Designing a minibinder against a bacterial peptidoglycan-associated protein

The target is a bacterial peptidoglycan-associated protein, with this sequence: MKSFFQICLILLVGSVFINCQNKKIAAPTSNYSLQSVYFDYDQDFIRGDATGSMQGNAGYLKQHPNTTVTIEGNCDSRGTNEYNLALGQRRATSSKNYLVNLGISPSRMNTVSYGEEKQVCYNNNESCWQRNRRVDLRR

The starting design is a 69-residue minibinder: DNEEVYQVLMQMKATGDPDEKVAIAVRFLVKVEDPEKRKIAQNYLRNQLKKMGVDPDELDRRVAAALGQ

A model of the two together, with the target as the first chain:
Amino acid sequence: MKSFFQICLILLVGSVFINCQNKKIAAPTSNYSLQSVYFDYDQDFIRGDATGSMQGNAGYLKQHPNTTVTIEGNCDSRGTNEYNLALGQRRATSSKNYLVNLGISPSRMNTVSYGEEKQVCYNNNESCWQRNRRVDLRR
Amino acid sequence: DNEEVYQVLMQMKATGDPDEKVAIAVRFLVKVEDPEKRKIAQNYLRNQLKKMGVDPDELDRRVAAALGQ
Repeated sequence: MKSFFQICLILLVGSVFINCQNKKIAAPTSNYSLQSVYFDYDQDFIRGDATGSMQGNAGYLKQHPNTTVTIEGNCDSRGTNEYNLALGQRRATSSKNYLVNLGISPSRMNTVSYGEEKQVCYNNNESCWQRNRRVDLRR
Repeated sequence: DNEEVYQVLMQMKATGDPDEKVAIAVRFLVKVEDPEKRKIAQNYLRNQLKKMGVDPDELDRRVAAALGQ
């Protein structure tokens, strides 16, 4: 009776550590890819719905430890070029800081801003502006 | 396509001559075969010229002239 009870206690402690490692092992590595991160108008704050994309970006960088990326900040074309150059830099910096907090070395990430000068959509509507309010990660 | 517009914009910014900025944009726009795509790209480039302090209507006049109207 006492030996079985002590064996169960040891196994319970081991199960907790094994279960934490199993959660890491269960994550499929083939799902990690570099993903763009999108922003609201005039904001550089990482949206709550970007958490999955940022975790995927961090997962990619952890799976490829010798990879350096450039974090490219972009804006829609509303406002001045100077304002949007600065906003793009803040978006890139916010994204870098988020990845640092997920355990990515800052030395693996460079930032650049294109402001409004590297559009992926040129129409004057919200659907198009949303596509341009983004950060891209470039290998 | 998007990379072409970026490179055109960089060429326009590299010169200090307002007339050459417009000329660069015109040369690109007249090569765009699809009129709808040309109109969208032209609207973008005219707004960029305006932000550079260059008359955006000059772009419209020169594109029209180069296309035969």

Every structure and every change in binding described here comes from computation, and none has been checked by experiment.

The opening round is Y6Q. Tyr6, in the binder's first helix, rests against the target's Tyr114, Glu117 and Lys118. If this mutation were the only difference from the starting design, would binding stay the same? No, it is predicted to decrease. The variant has no reliable placement on the target, perhaps because a slim glutamine cannot cover the surface that the aromatic ring did. The starting design remains the running best.

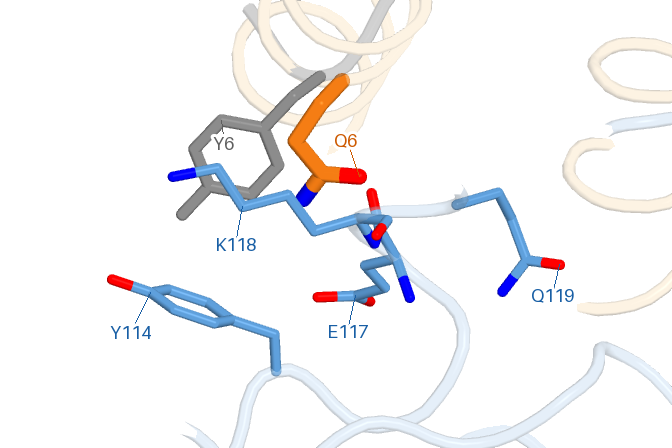
Y6Q laid onto the earlier design's pose near Tyr114, Glu117, Lys118 and Gln119, with the old side chain in gray, the new one in orange and the target's residues in blue. Here and below, any dashes link polar atoms that lie close in one sampled model; some don't hold up in repeat predictions, and the text doesn't count them.

One turn along the helix, the binder's Leu9 lies against the target's Glu117. What is L9S likely to do to binding? Likely diminish it, and the model cannot settle on a pose. Glutamate has a short hydrocarbon stem beneath its charge, and serine is probably too small and polar to cover it as leucine does.

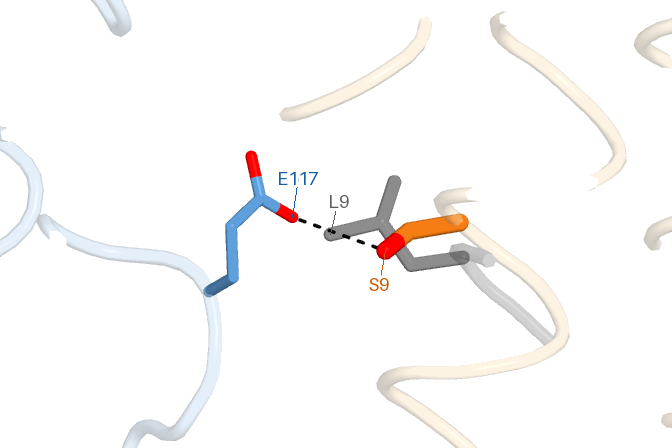
L9S beside the target's Glu117.

Near the start of the binder, Asn2 touches the target's Val120. Where does N2W belong: stronger binder, weaker binder or no change? The prediction says weaker binder, with no dependable pose. A large hydrophobic ring might seem a natural partner for valine, but this end of the helix may favor a compact polar side chain.

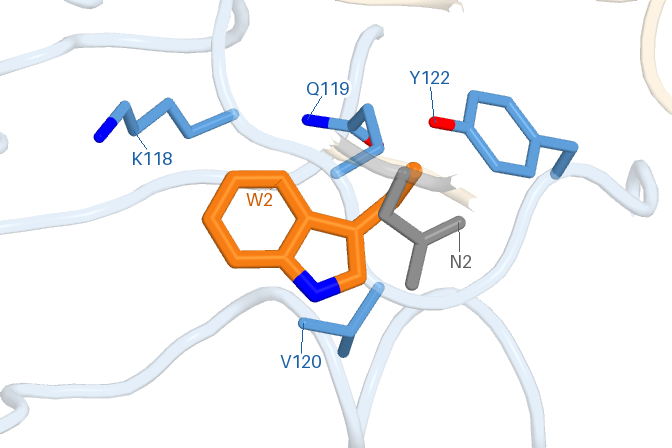
N2W with the target's Lys118, Gln119, Val120 and Tyr122.

In the binder's third helix, Lys51 hydrogen bonds to the backbone of the target's Ser77 and Gly79, and lies along Glu116, forming a salt bridge with it. Does K51N enhance binding? No, predicted binding is diminished, and the placement becomes uncertain. Asparagine is short and neutral, so it probably cannot put a donor where lysine's charged tip sat.

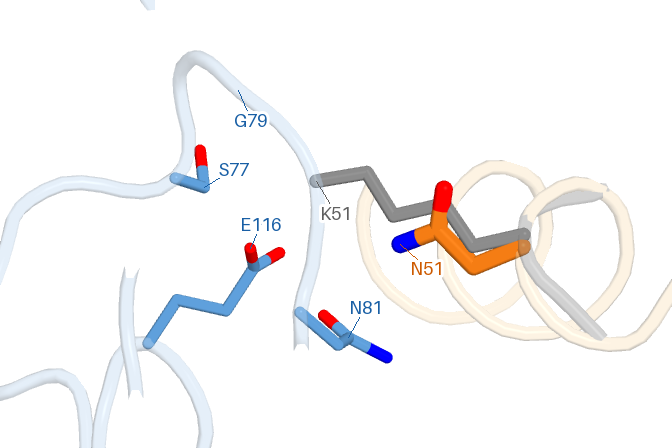
K51N laid onto the earlier design's pose, near the target's Ser77, Gly79, Asn81 and Glu116.

The next round pairs E3I with K51R. The binder's Glu3 forms a salt bridge with the target's Lys118, while Lys51 links Ser77, Gly79 and Glu116. With only these differences from the running best, would binding hold steady? No, it is expected to fall, and no trustworthy pose emerges. Isoleucine cannot form a salt bridge, and arginine keeps the charge but changes the shape of the tip. Either could be responsible.

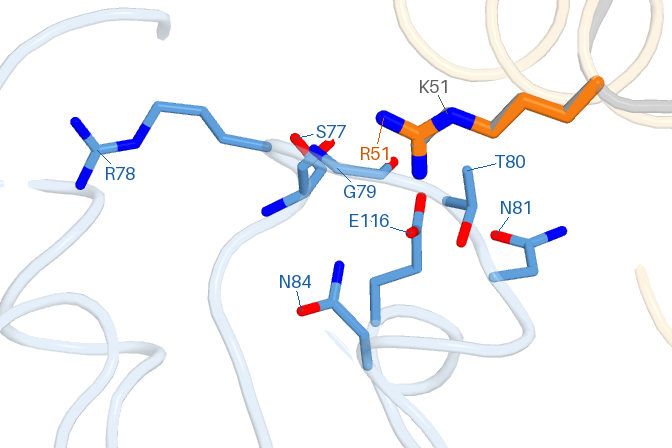
K51R laid onto the earlier design's pose, with the target's Ser77 through Asn81, Asn84 and Glu116.

L9R puts a positive charge in place of the binder's leucine that leans on the target's Glu117. What should that do to binding? Likely diminish it, as modelled. The binder finds no convincing position, so there is no evidence of a new salt bridge. Together with the serine result, this suggests that leucine's nonpolar shape matters more here than an opposite charge.

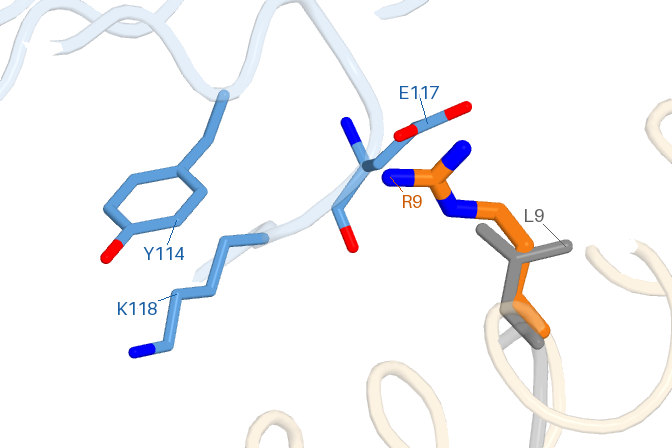
L9R laid onto the earlier design's pose, near the target's Tyr114, Glu117 and Lys118.

The binder's Lys13 also touches the target's Glu117, and makes a salt bridge with it. Is K13E a stronger binder, a weaker binder or no different? A weaker binder, by prediction, and its pose is unresolved. The likely reason is that reversing the charge turns an attraction into a repulsion between neighboring carboxylates.

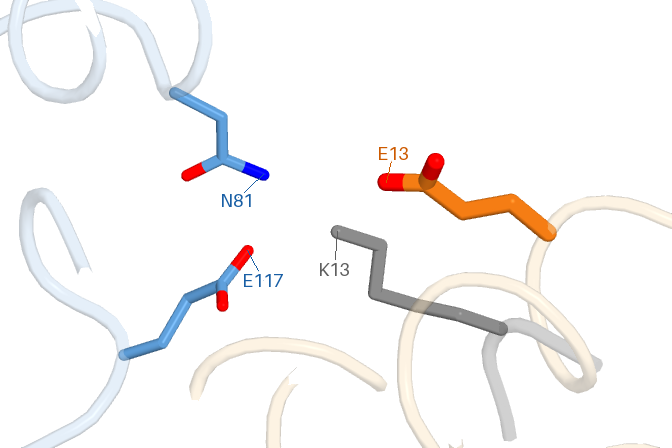
K13E with the target's Asn81 and Glu117.

Back on the third helix, the binder's Gln48 hydrogen bonds to the target's Asn81 and Glu116. Is binding enhanced by Q48H? No, it is computed to be diminished, with no secure pose. Histidine can make hydrogen bonds, but its ring may hold the polar atoms in the wrong places while offering little nonpolar surface in return.

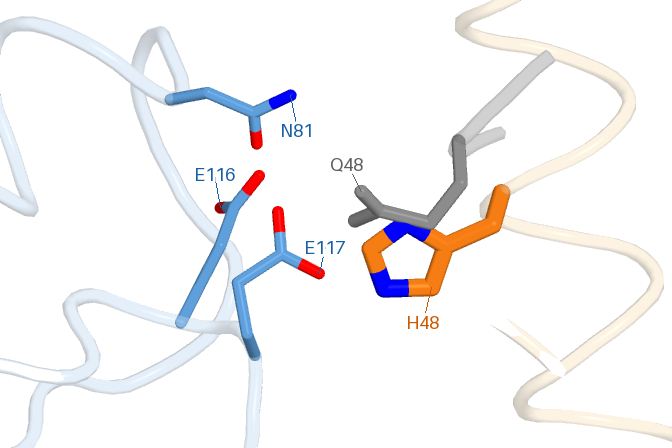
Q48H with the target's Asn81, Glu116 and Glu117.

Now E3L arrives together with Y44F. The binder's Glu3 pairs with the target's Lys118, and its Tyr44 sits against Gln119 and Tyr122 while hydrogen bonding to the backbone of Glu116. Would binding be the same as for the running best? No, it is predicted to drop, and the complex is no longer well defined. Both mutations remove a polar group, a carboxylate in one case and a hydroxyl in the other, so their costs cannot be separated.

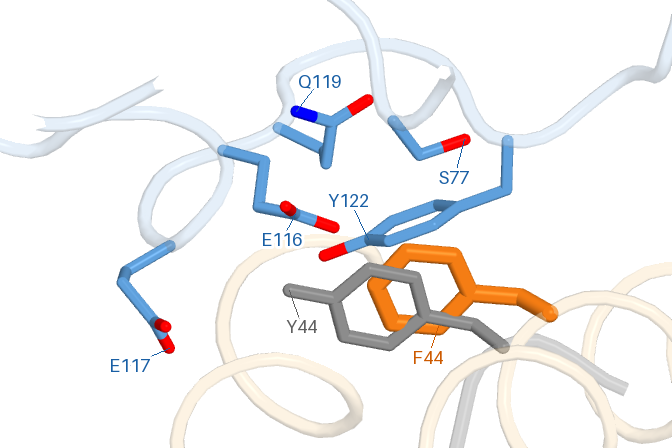
Y44F with the target's Ser77, Glu116, Glu117, Gln119 and Tyr122.

Y44Q changes that same binder tyrosine alone, with its hydrogen bond to Glu116 and its contact with Gln119 and Tyr122. What is the likely effect on binding? It is expected to weaken, and the model gives no firm placement. Glutamine can donate a hydrogen bond, but it probably lacks both the reach and the flat face that tyrosine uses here.

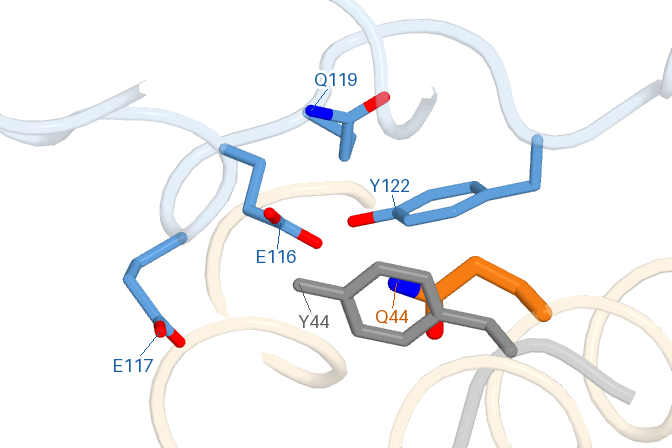
Y44Q with the target's Glu116, Glu117, Gln119 and Tyr122.

N2I and V5W come as a pair on the binder's first helix, where Asn2 touches the target's Val120 and Val5 touches Tyr122. Which bin fits: stronger, weaker or unchanged? Weaker, according to the prediction, with the pose left in doubt. Tryptophan may crowd Tyr122, or isoleucine may suit the start of the helix poorly. This round cannot tell which.

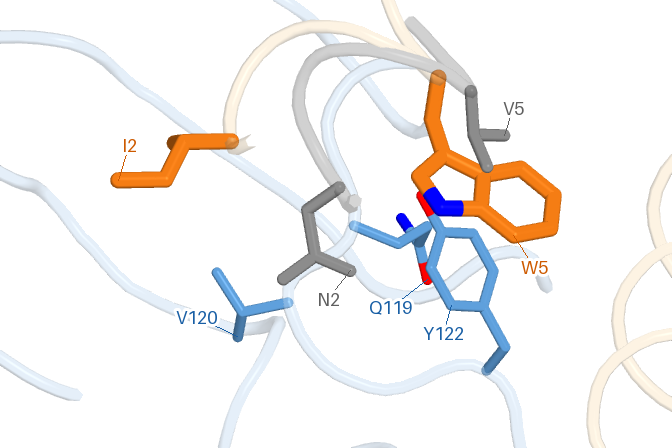
N2I and V5W laid onto the earlier design's pose, near the target's Gln119, Val120 and Tyr122.

Another pair is N2G with L9I, at the binder positions that meet the target's Val120 and Glu117. Does this variant enhance binding? No, modelled binding is diminished, and no clear pose is found. Glycine removes a side chain altogether, and isoleucine branches closer to the backbone than leucine does. Either might loosen the fit. The starting design is still the running best.

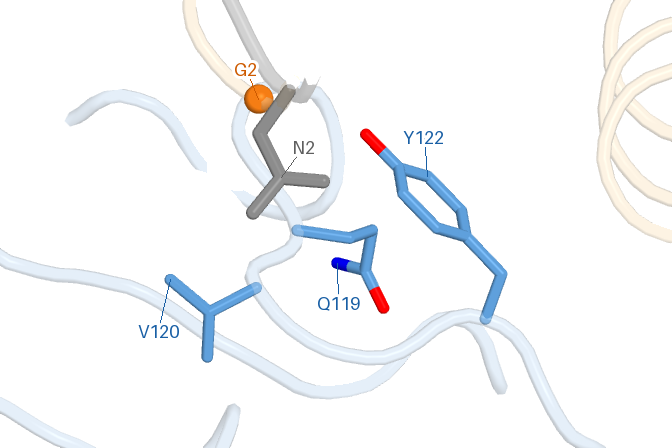
N2G with the target's Gln119, Val120 and Tyr122.

The binder's Met10 lies against the target's Glu117. If M10Q were the only difference from the running best, would binding remain the same? No, it is predicted to increase by a large margin. Gln10 hydrogen bonds to Glu117, while Lys13 stops packing against that residue but keeps its salt bridge. Farther off, the binder's Asn2 now touches the target's Lys118 and hydrogen bonds to the backbone of Lys118 and Gln119. Glutamine is about as long as methionine but ends in a donor suited to a carboxylate, which may help seat the whole helix. M10Q is carried forward.

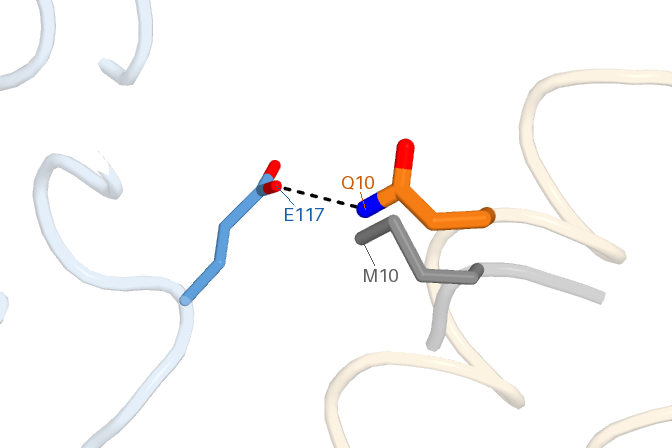
M10Q beside the target's Glu117.

On this new background, E3Y replaces the binder's glutamate that pairs with the target's Lys118. What is that likely to do to binding? Likely diminish it greatly, and the computed pose becomes unreliable. An aromatic ring can lie against lysine, but it appears to be a poor substitute for a negative charge here. The salt bridge may also have mattered in the earlier pairs containing E3I and E3L.

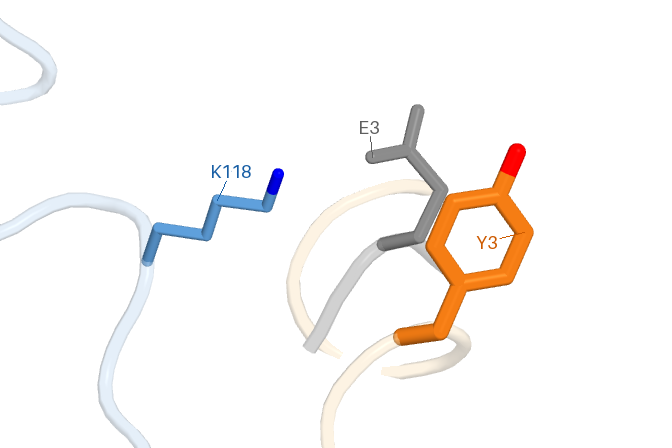
E3Y beside the target's Lys118.

The binder's Asn2 now nestles against the target's Lys118 and Gln119 and hydrogen bonds to their backbone. Does N2D make a stronger binder, a weaker one or no change? A far weaker one, the prediction says. Asp2 only grazes Gln119, Val120 and Tyr122. Aspartate has almost the same shape as asparagine but no side-chain donor, so the amide itself seems to be what counts. That would also fit the tryptophan, isoleucine and glycine results.

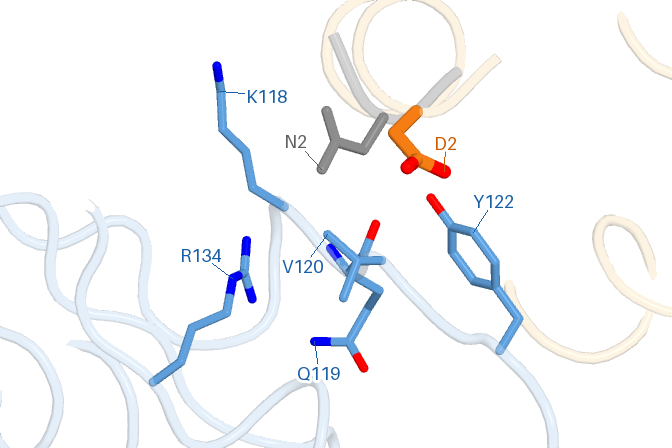
N2D with the target's Lys118, Gln119, Val120, Tyr122 and Arg134.

A41L and Q48F are both on the binder's third helix. Ala41 has no lasting contact with the target, and Gln48 hydrogen bonds to Asn81 and Glu116. Is binding enhanced by the pair? Yes, it is predicted to be enhanced. Leu41 reaches the target's Tyr122, Phe48 trades the hydrogen bonds for packing against Asn81 and Glu117, and the binder's Ile40 picks up contact with Asn123. Added nonpolar contact plausibly outweighs the lost bonds, something the more polar histidine at position 48 may not have offered. Neither mutation was tried alone, so neither can claim the gain. Both join M10Q in the running best.

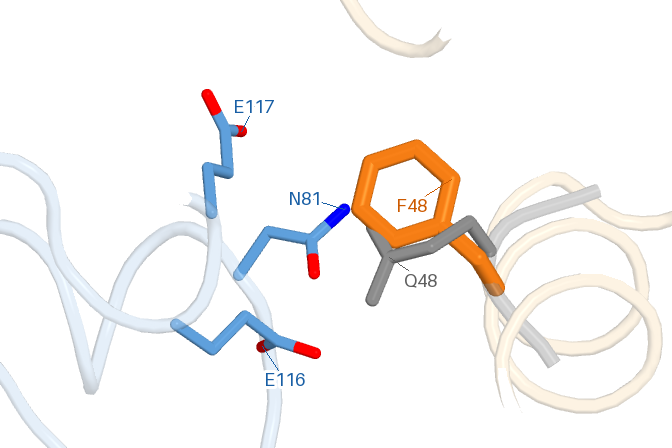
Q48F with the target's Asn81, Glu116 and Glu117.

Next, N2H is combined with E3Y. The binder's Asn2 holds the backbone of the target's Lys118 and Gln119, and Glu3 pairs with the charge of Lys118. Would binding stay the same with just these changes? No, it is expected to decrease. His2 merely brushes Gln119 and Tyr122, and Tyr3 keeps no consistent contact. This end of the helix seems to lose its hold. E3Y was costly alone on an earlier background, so histidine's own share is unclear.

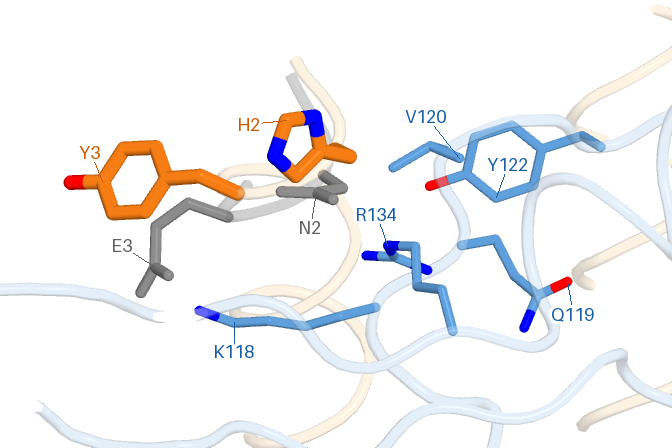
N2H and E3Y with the target's Lys118, Gln119, Val120, Tyr122 and Arg134.

The binder's Gln10 hydrogen bonds to the target's Glu117. What is Q10D likely to do to binding? Likely diminish it sharply, in the model. Asp10 makes no lasting contact and the binder shifts. Its Lys51 comes to rest on the target's Asn81, while Asn2 loses its backbone hydrogen bonds and its contact with Lys118. Aspartate is shorter than glutamine or methionine and probably repels Glu117. The hold that Asn2 gained with Gln10 disappears with it, suggesting that the two positions are coupled.

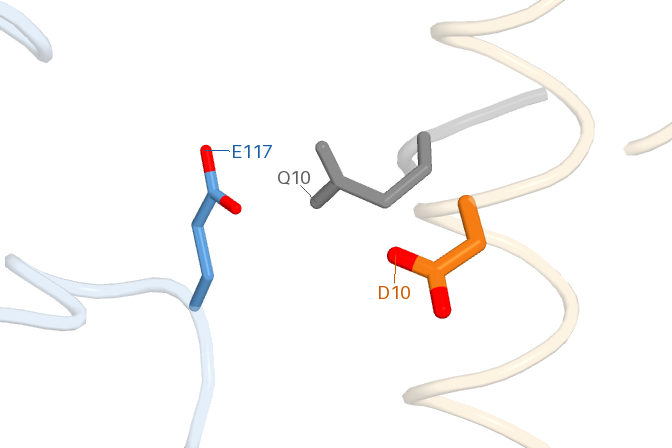
Q10D beside the target's Glu117.

The binder's Ile40, on the third helix, touches the target's Tyr122 and Asn123. Where does I40P fall: stronger binder, weaker binder or no change? It is a predicted stronger binder. Pro40 keeps the contact with Tyr122 but not Asn123, and the binder's Tyr44 now also meets Ser77. Proline often disrupts helices, yet its ring can sit well against an aromatic face and may subtly reposition this helix. The contacts alone do not fully explain the gain. I40P is kept.

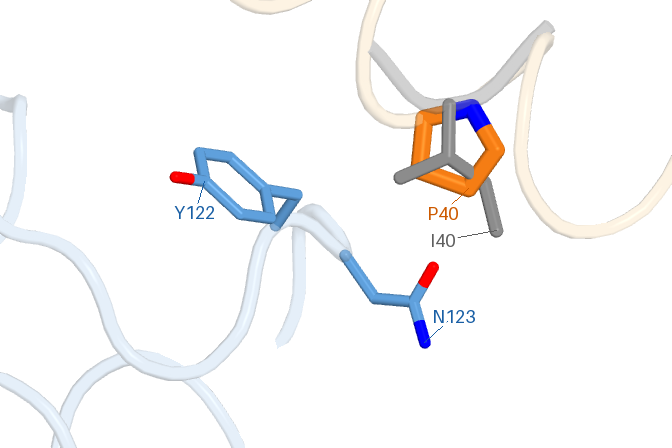
I40P with the target's Tyr122 and Asn123.

The best design overall carries M10Q, I40P, A41L and Q48F. It is predicted to bind far better than the starting design, and its modelled interface is well defined.

Its sequence is: DNEEVYQVLQQMKATGDPDEKVAIAVRFLVKVEDPEKRKPLQNYLRNFLKKMGVDPDELDRRVAAALGQ

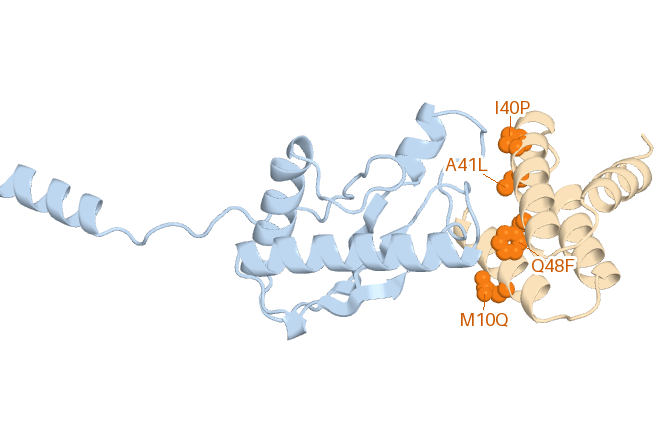
The final complex, with the target in pale blue, the binder in pale orange and the side chains that differ from the start as orange spheres.

The predictions favor a binder that uses its first and third helices to grip the target's loop from Tyr114 to Asn123. Around the target's Glu117, they favor a neutral hydrogen bond donor at binder position 10, a positive charge at 13 and leucine at 9, with an aromatic ring at 6 spanning Tyr114, Glu117 and Lys118. The start of the helix does best with asparagine at 2 for the target's backbone and glutamate at 3 for the charge of Lys118.

On the third helix, the predictions favor tyrosine at 44 and lysine at 51, which both bond to the target's backbone and engage Glu116. The target's Tyr122 is met by nonpolar side chains of modest size: Val5, Pro40 and Leu41. Phenylalanine at 48 covers Asn81 and Glu117, though its benefit is seen only together with Leu41.

The changes to avoid, on these predictions, are acidic residues at binder positions 2, 10 and 13, tryptophan at 2, small or charged replacements for Leu9, histidine at 48, loss of the ring at 6 or 44, and loss of the charge at 3 or 51.